The target is the acyl-CoA binding protein of Morchella, possibly a single domain of it, and the binder is a 117-residue nanobody.

Target sequence: MTSAEFDAAVTAVNSFKKMPSQDDALLFYAYFKTAKFGKPTDGRPGLFDMKGRYKYDAWAKAADELSPEEAQKKYIELYESKKADYEN

Starting nanobody: QVQLQESGGGLVEAGGSLRLSCLGSGLTFSTLYNGWFRQAPGKEREFVASINSNGSSTNYADSVKGRFTISRDNAKNTVYLQMSSLKPEDTAVYYCAGGFLFLFDVWGQGTQVTVSS

Here is the predicted structure of the unmutated complex.
């Protein structure tokens, strides 16, 4: 179960007019997946899917460090720290 | 669970136009970053266009700039690709995708576009 503040932050991030850096985007992704789903449920993607491997590894790392509730908090904090850079 | 279904593909003469539609179902469609990709036989899938969740920002591959327009109608859970000035090299299967930012997790099954000379 996710908070209304987290849900609003997710909507705002996907409405950014400037594309975030690869590192910031991956961090938003990892916190989002941890907040919604906890630990990864599927195995690590194969070498034919290098983009999928980056996403999986970022998610797995965040889920090792954070509970879903903590990940919601981290997502909101990241959004607040980065919104001025990307919202316009 | 989000599911995507493309439609609108077909056979068109060079110089012609087509509009592809991508109908989304499931939760949170209006929060997704969406894109179109294409894959010609024997080639790798390539990026065509993307649109943020409210439609205020779009991005295009150089090969389609000025000819293709991505748009969305969140009330209808639909993303569109308007293709104009079509060329034989635009022939491909076109895939709709969705996800967070450019990290697309959800894919449609594809729709064939064939441009004849």
């Amino acid at each position: 179960m996710t908070s209304a503040e987290f849900d609003a932050a997710v909507t705002a991030v996907n409405s950014f007019k400037k594309m975030p850096s690869q590192d910031d985007a991956l961090l938003f992704y990892a916190y989002f997946k941890t907040a919604k789903f906890g630990k990864p449920t599927d195995g690590r993607p194969g070498l034919f899917d290098m983009k999928g491997r980056y996403k999986y590894d970022a998610w797995a790392k965040a889920a090792d460090e954070l509970s879903p509730e903590e990940a919601q908090k981290k997502y909101i904090e990241l959004y607040e720290s980065k919104k001025a850079d990307y919202e316009n | 669970q989000v599911q995507l279904q493309e439609s609108g593909g077909g056979l068109v003469e060079a110089g012609g136009s087509l509009r592809l539609s991508c109908l989304g179902s499931g939760l949170t469609f209006s929060t997704l970053y969406n894109g179109w990709f294409r894959q010609a036989p024997g080639k790798e899938r390539e990026f065509v266009a993307s649109i943020n969740s409210n439609g205020s920002s779009t991005n295009y591959a150089d090969s389609v700039k000025g000819r293709f327009t991505i748009s969305r109608d969140n009330a209808k859970n639909t993303v569109y690709l308007q293709m104009s000035s079509l060329k034989p090299e635009d022939t491909a299967v076109y895939y709709c995708a969705g996800g967070f930012l450019f990290l697309f997790d959800v894919w449609g099954q594809g729709t064939q576009v064939t441009v004849s000379s």

Numbering is sequential along each chain, with no antibody scheme applied. The target's site combines helical residues, including V13, N14, S15, A25, F28, Y29, F32, K33 and K55, with the loop from F16 to P20. All structures here are computed, and every binding outcome is a prediction drawn from them. Each step edits the reference, meaning the best design so far.

Step 1 is S53Q+S56D+F102D. In CDR2, S53 hydrogen-bonds to target N14 and S15, and S56 grazes S15 and K17. In CDR3, F102 rests on target M19 and A25. The variant is predicted to bind about as well as the start, which remains the reference. D56 and D102 form salt bridges with target K17 and K51, while Q53 drops some hydrogen bonds, so gains and losses may cancel.

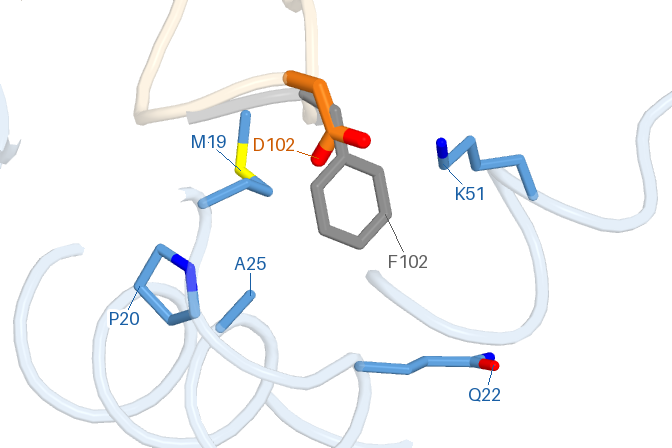
F102D near target M19, A25 and K51, with the old side chain gray, the new one orange and target residues blue. Here and below, any dashes link polar atoms that lie close in one sampled model; the text goes by what most predictions agree on, which may be fewer bonds.

Step 2 is F100V, at a CDR3 residue lying against target N14 and F32. Predicted affinity comes out far ahead, and the variant becomes the reference. V100 nestles against target F28, Y29 and F32, and binder D105 gains a hydrogen bond to Y29. A compact branched side chain probably fits this aromatic patch better than another ring.

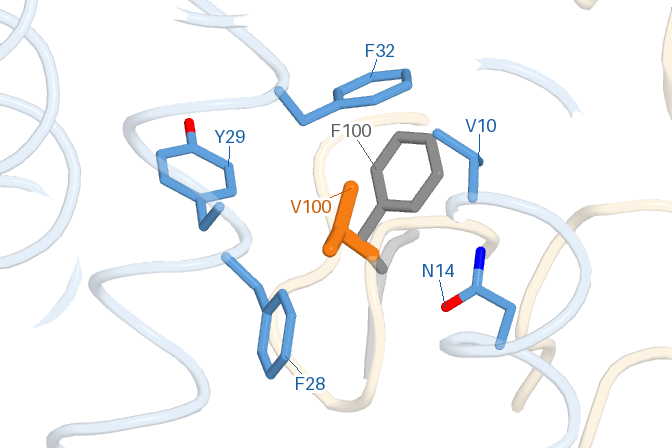
F100V among target N14, F28, Y29 and F32.

Step 3 is F102I, replacing a ring that now touches target M19, Q22 and A25. The edit lowers modelled affinity and is dropped. I102 reaches only M19, so it may give up packing while leaving a greasy group partly exposed.

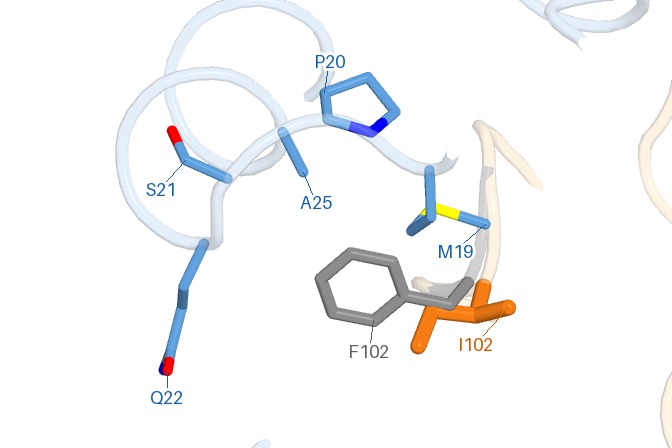
F102I beside target M19, Q22 and A25.

Step 4 is S53A, where serine packs and hydrogen-bonds against target N14. The variant is expected to bind about equally well, and the reference stays. A53 keeps the packing and the backbone-to-backbone bond, suggesting that the hydroxyl is dispensable. Binder N54 picks up target S15 as S57 lets go of K17.

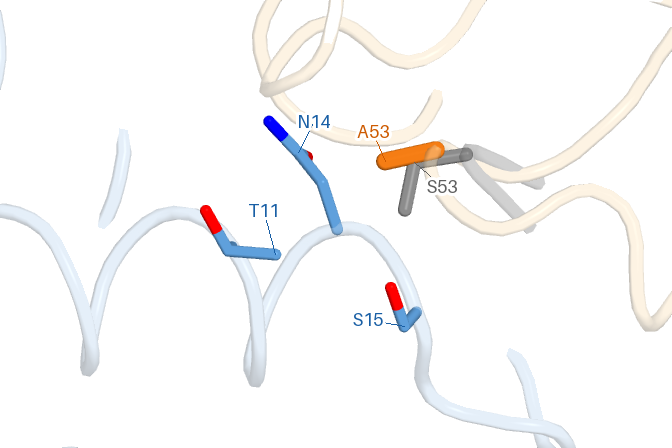
S53A near target T11, N14 and S15.

Step 5 is F102D alone, again replacing the ring on target M19, Q22 and A25. Computed affinity comes out ahead, and the edit is kept. D102 touches only M19, with no salt bridge this time, and binder L101 gains M19 too. Isoleucine loses the same contacts as aspartate, so the difference may be that a polar group tolerates solvent better here.

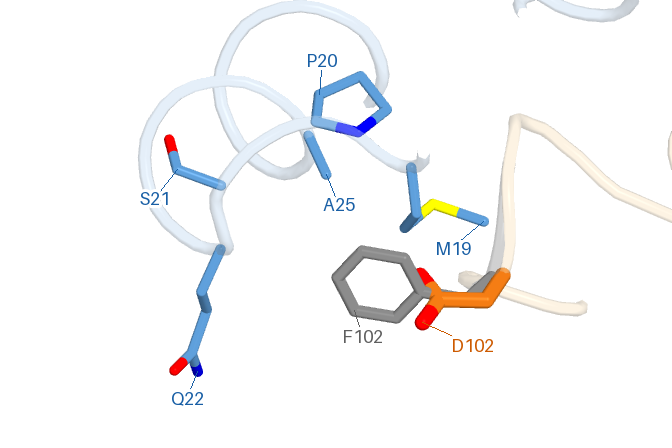
F102D beside target M19, Q22 and A25.

Step 6 is L32Y+S56T+L101S. L32 in CDR1 skims target N14, S56 lies on K17, and L101 sits among V13, M19, P20, A25 and F28. Together the edits sharply lower predicted affinity and are discarded. S101 keeps its backbone bond to N14 but packs only against A25, while Y32 and T56 make little or no contact. Emptying the hydrophobic pocket is the likeliest cause, though L101S is not tested alone.

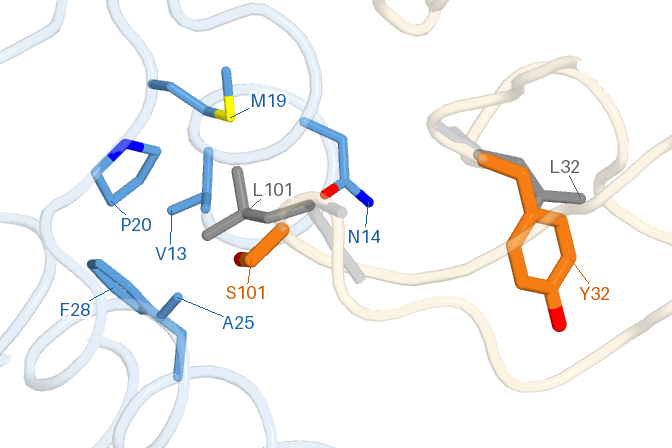
L101S and L32Y, with target V13, N14, M19, P20, A25 and F28.

Step 7 is Y33A, removing a CDR1 ring that leans on target M19. The variant is expected to be far less able to bind, so the reference holds. A33 only brushes N14, and binder N52 and S57 lose their hydrogen bonds to the target backbone from S15 to K17. The tyrosine seems both to cover M19 and to brace CDR2.

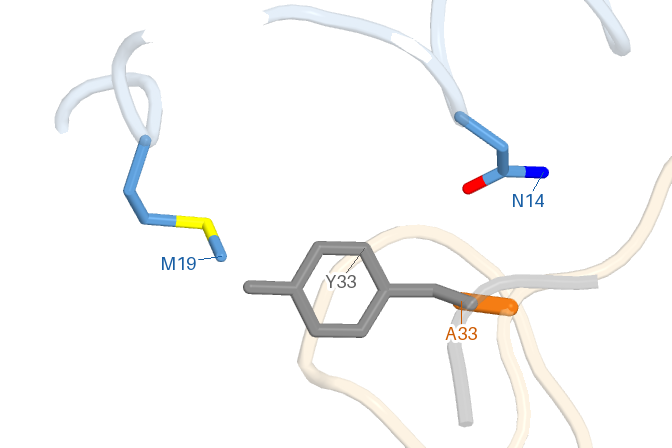
Y33A near target N14 and M19.

Step 8 is S57P+G99N+D105T. S57 bonds to the backbone of target K17, G99 lies just off N14, and D105 hydrogen-bonds to Y29 and pairs with K33 and K55. Modelled affinity falls far behind, and the edits are dropped. No reliable binding geometry emerges, so the cause is uncertain: proline could strain CDR2, asparagine could crowd the glycine's place, and threonine cannot form salt bridges.

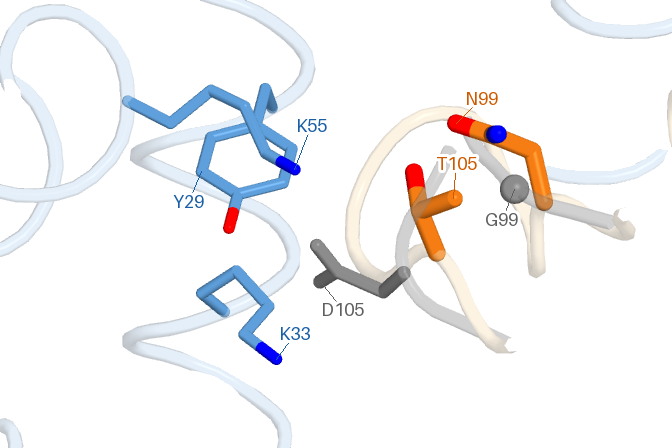
D105T and G99N laid onto the earlier design's pose, with target Y29, K33 and K55.

Step 9 is S57T+L101V+D102W, changing the residues at target K17, in the pocket between V13 and F28, and on M19, respectively. The combination greatly reduces expected affinity and is set aside. The complex cannot be modelled with confidence. Valine may underfill the pocket or tryptophan may crowd its rim, but the effects cannot be separated.

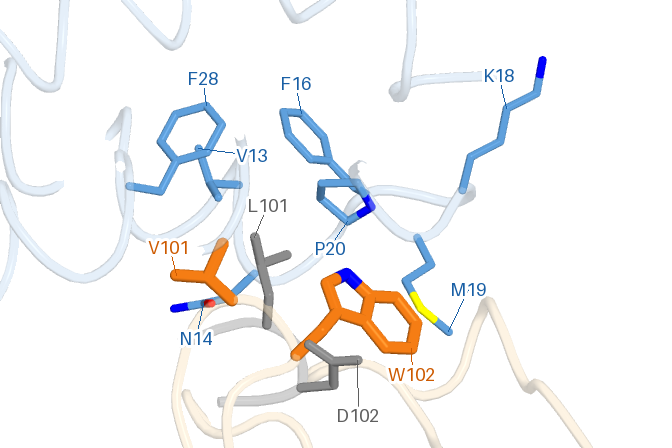
L101V and D102W, with target V13, M19, P20 and F28.

Step 10 is S53I+L103T+F104I. S53 bonds to target N14 and S15, L103 lies across A25, L26, Y29 and K55, and the backbone of F104 bonds to K55. The variant is predicted to bind far more weakly and is not kept. Its placement is uncertain. Lost hydrophobic cover at 103 is one possibility, and added bulk at 53 or a reshaped CDR3 could also contribute.

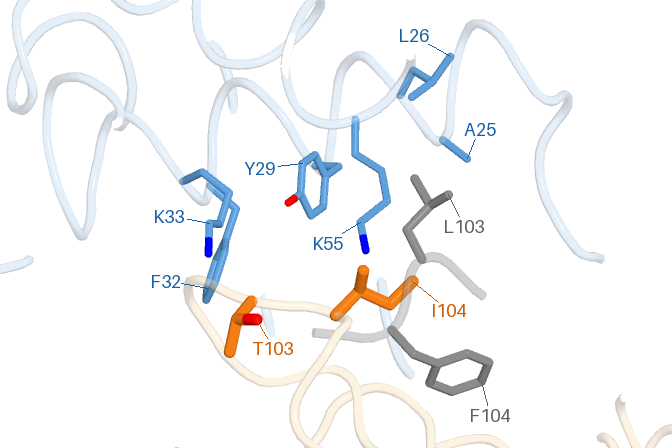
L103T and F104I laid onto the earlier design's pose, with target A25, L26, Y29 and K55.

Step 11 is L32V, at a residue that scarcely reaches target N14. Computed affinity comes out about even, leaving the reference in place. V32 is just as marginal a contact, which probably explains why shortening it matters little.

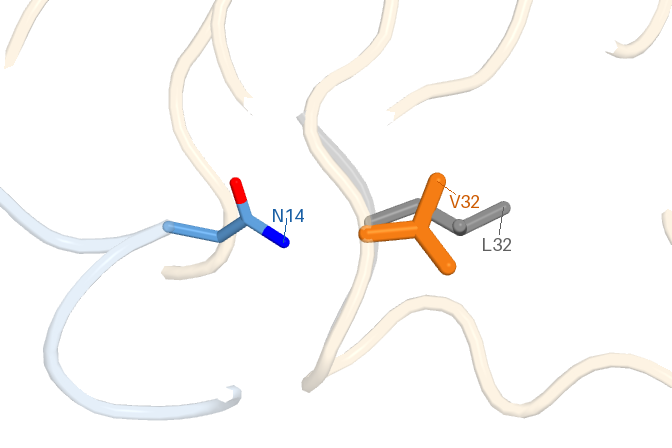
L32V near target N14.

Step 12 is F104K, where the only contact is a backbone hydrogen bond to target K55. The edit cuts predicted affinity steeply and is dropped. No dependable pose results, and the old contact does not explain the loss. The ring may support the shape of CDR3, or a positive charge may be unwelcome near target K33 and K55.

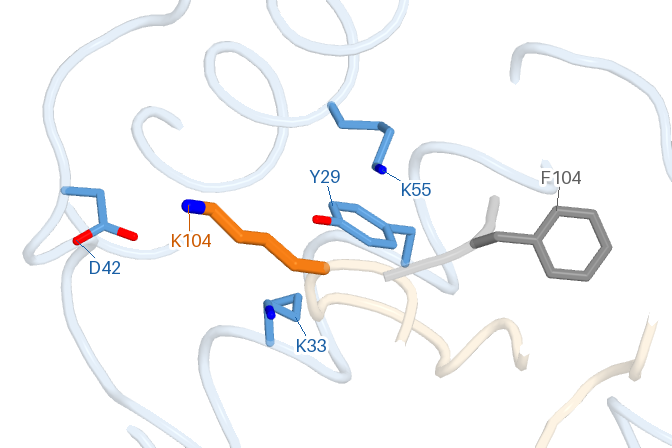
F104K laid onto the earlier design's pose, with target Y29, K33, D42 and K55.

Step 13 is T31S+S53A+S57A. T31 in CDR1 touches target T11 and bonds to N14, S53 bonds to N14 and S15, and S57 to K17. The variant is predicted to bind better and takes over as the reference. S31 and A53 keep their backbone bonds to N14, and A57 still rests on K17. Several contacts vanish and none appear, so the contacts do not explain the gain, and no single edit can take the credit.

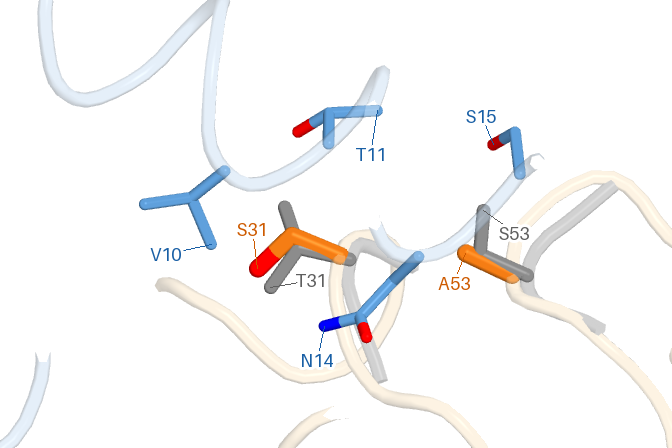
S53A and T31S, with target T11, N14 and S15.

Step 14 is D105Y, replacing the acid that engages target Y29, K33 and K55. Modelled affinity comes out about level, and D105 stays. Y105 packs against target F32 and F37 instead, and binder G99 gains a backbone bond to N14. These contacts apparently offset the lost salt bridges.

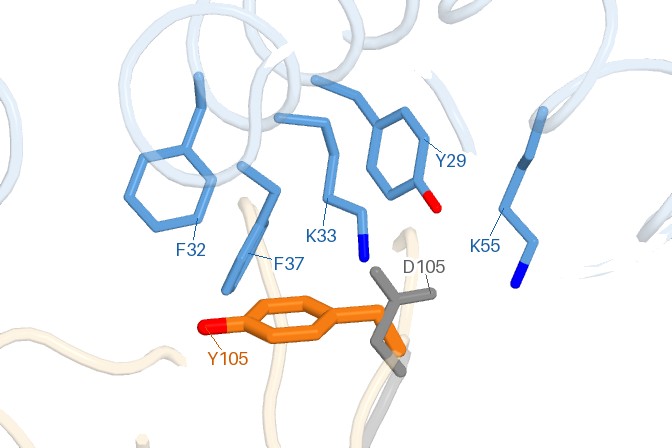
D105Y among target Y29, F32, K33, F37 and K55.

Step 15 is N52T+L101I+D102Y. N52 in CDR2 bonds to the backbone of target S15 and F16, L101 fills its pocket, and D102 touches M19. The set lowers expected affinity and is not carried forward. T52 loses both bonds and I101 loses M19, while Y102 adds packing and bonds to the target backbone from P20 to Q22. The losses may outweigh these additions, or a ring at 102 may itself be a cost.

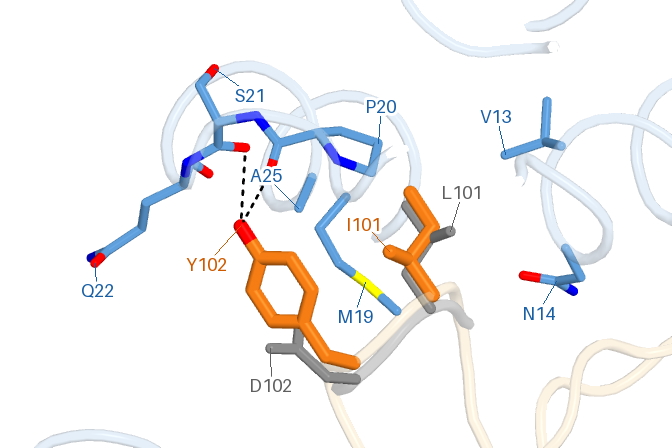
L101I and D102Y, with target V13, M19, P20, S21, Q22 and A25.

Step 16 is T28S+F29I+F104Y. Binder T28 and F29 in CDR1 have no lasting target contact, and F104 bonds to target K55 through its backbone. The variant is predicted to bind more tightly and becomes the reference. Y104 keeps that bond, and S28 and I29 stay clear of the target. The contacts offer no explanation, though an effect on loop shape is possible.

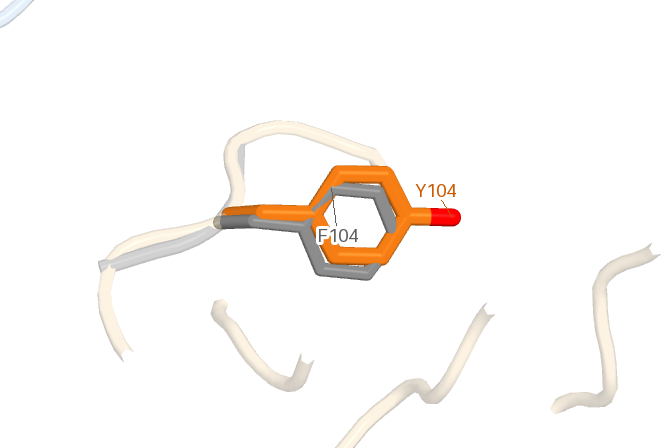
F104Y, with no target residue close enough to be drawn.

The best design overall carries T28S+F29I+T31S+S53A+S57A+F100V+F102D+F104Y. It is predicted to bind far better than the start, with a confidently modelled interface.

Final nanobody: QVQLQESGGGLVEAGGSLRLSCLGSGLSISSLYNGWFRQAPGKEREFVASINANGSATNYADSVKGRFTISRDNAKNTVYLQMSSLKPEDTAVYYCAGGVLDLYDVWGQGTQVTVSS

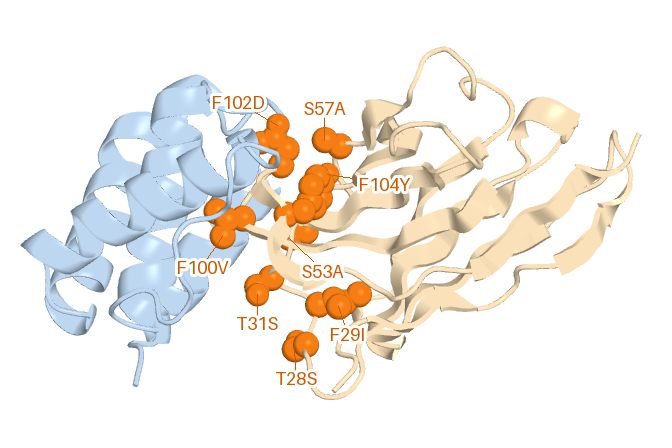
The final complex, with the target pale blue, the binder pale orange and side chains that differ from the start as orange spheres.

The predictions favor a hydrophobic CDR3 core: compact valine at 100 against target F28, Y29 and F32, and leucines at 101, in the pocket by V13 and P20, and at 103, across L26 and Y29. The support for both leucines comes from contacts and combined edits only. Around that core, they favor aspartate over hydrophobic residues at 102, an aromatic ring at 104, and either aspartate at 105 for target K33 and K55 or tyrosine for F32 and F37. Binder Y33 covers target M19, N52 holds the backbone of S15 and F16, and small residues at 31 and 53 suffice for backbone bonds to N14. The clearest things to avoid are alanine at 33, lysine at 104, and phenylalanine at 100 or isoleucine at 102, with shortening either core leucine also suspect.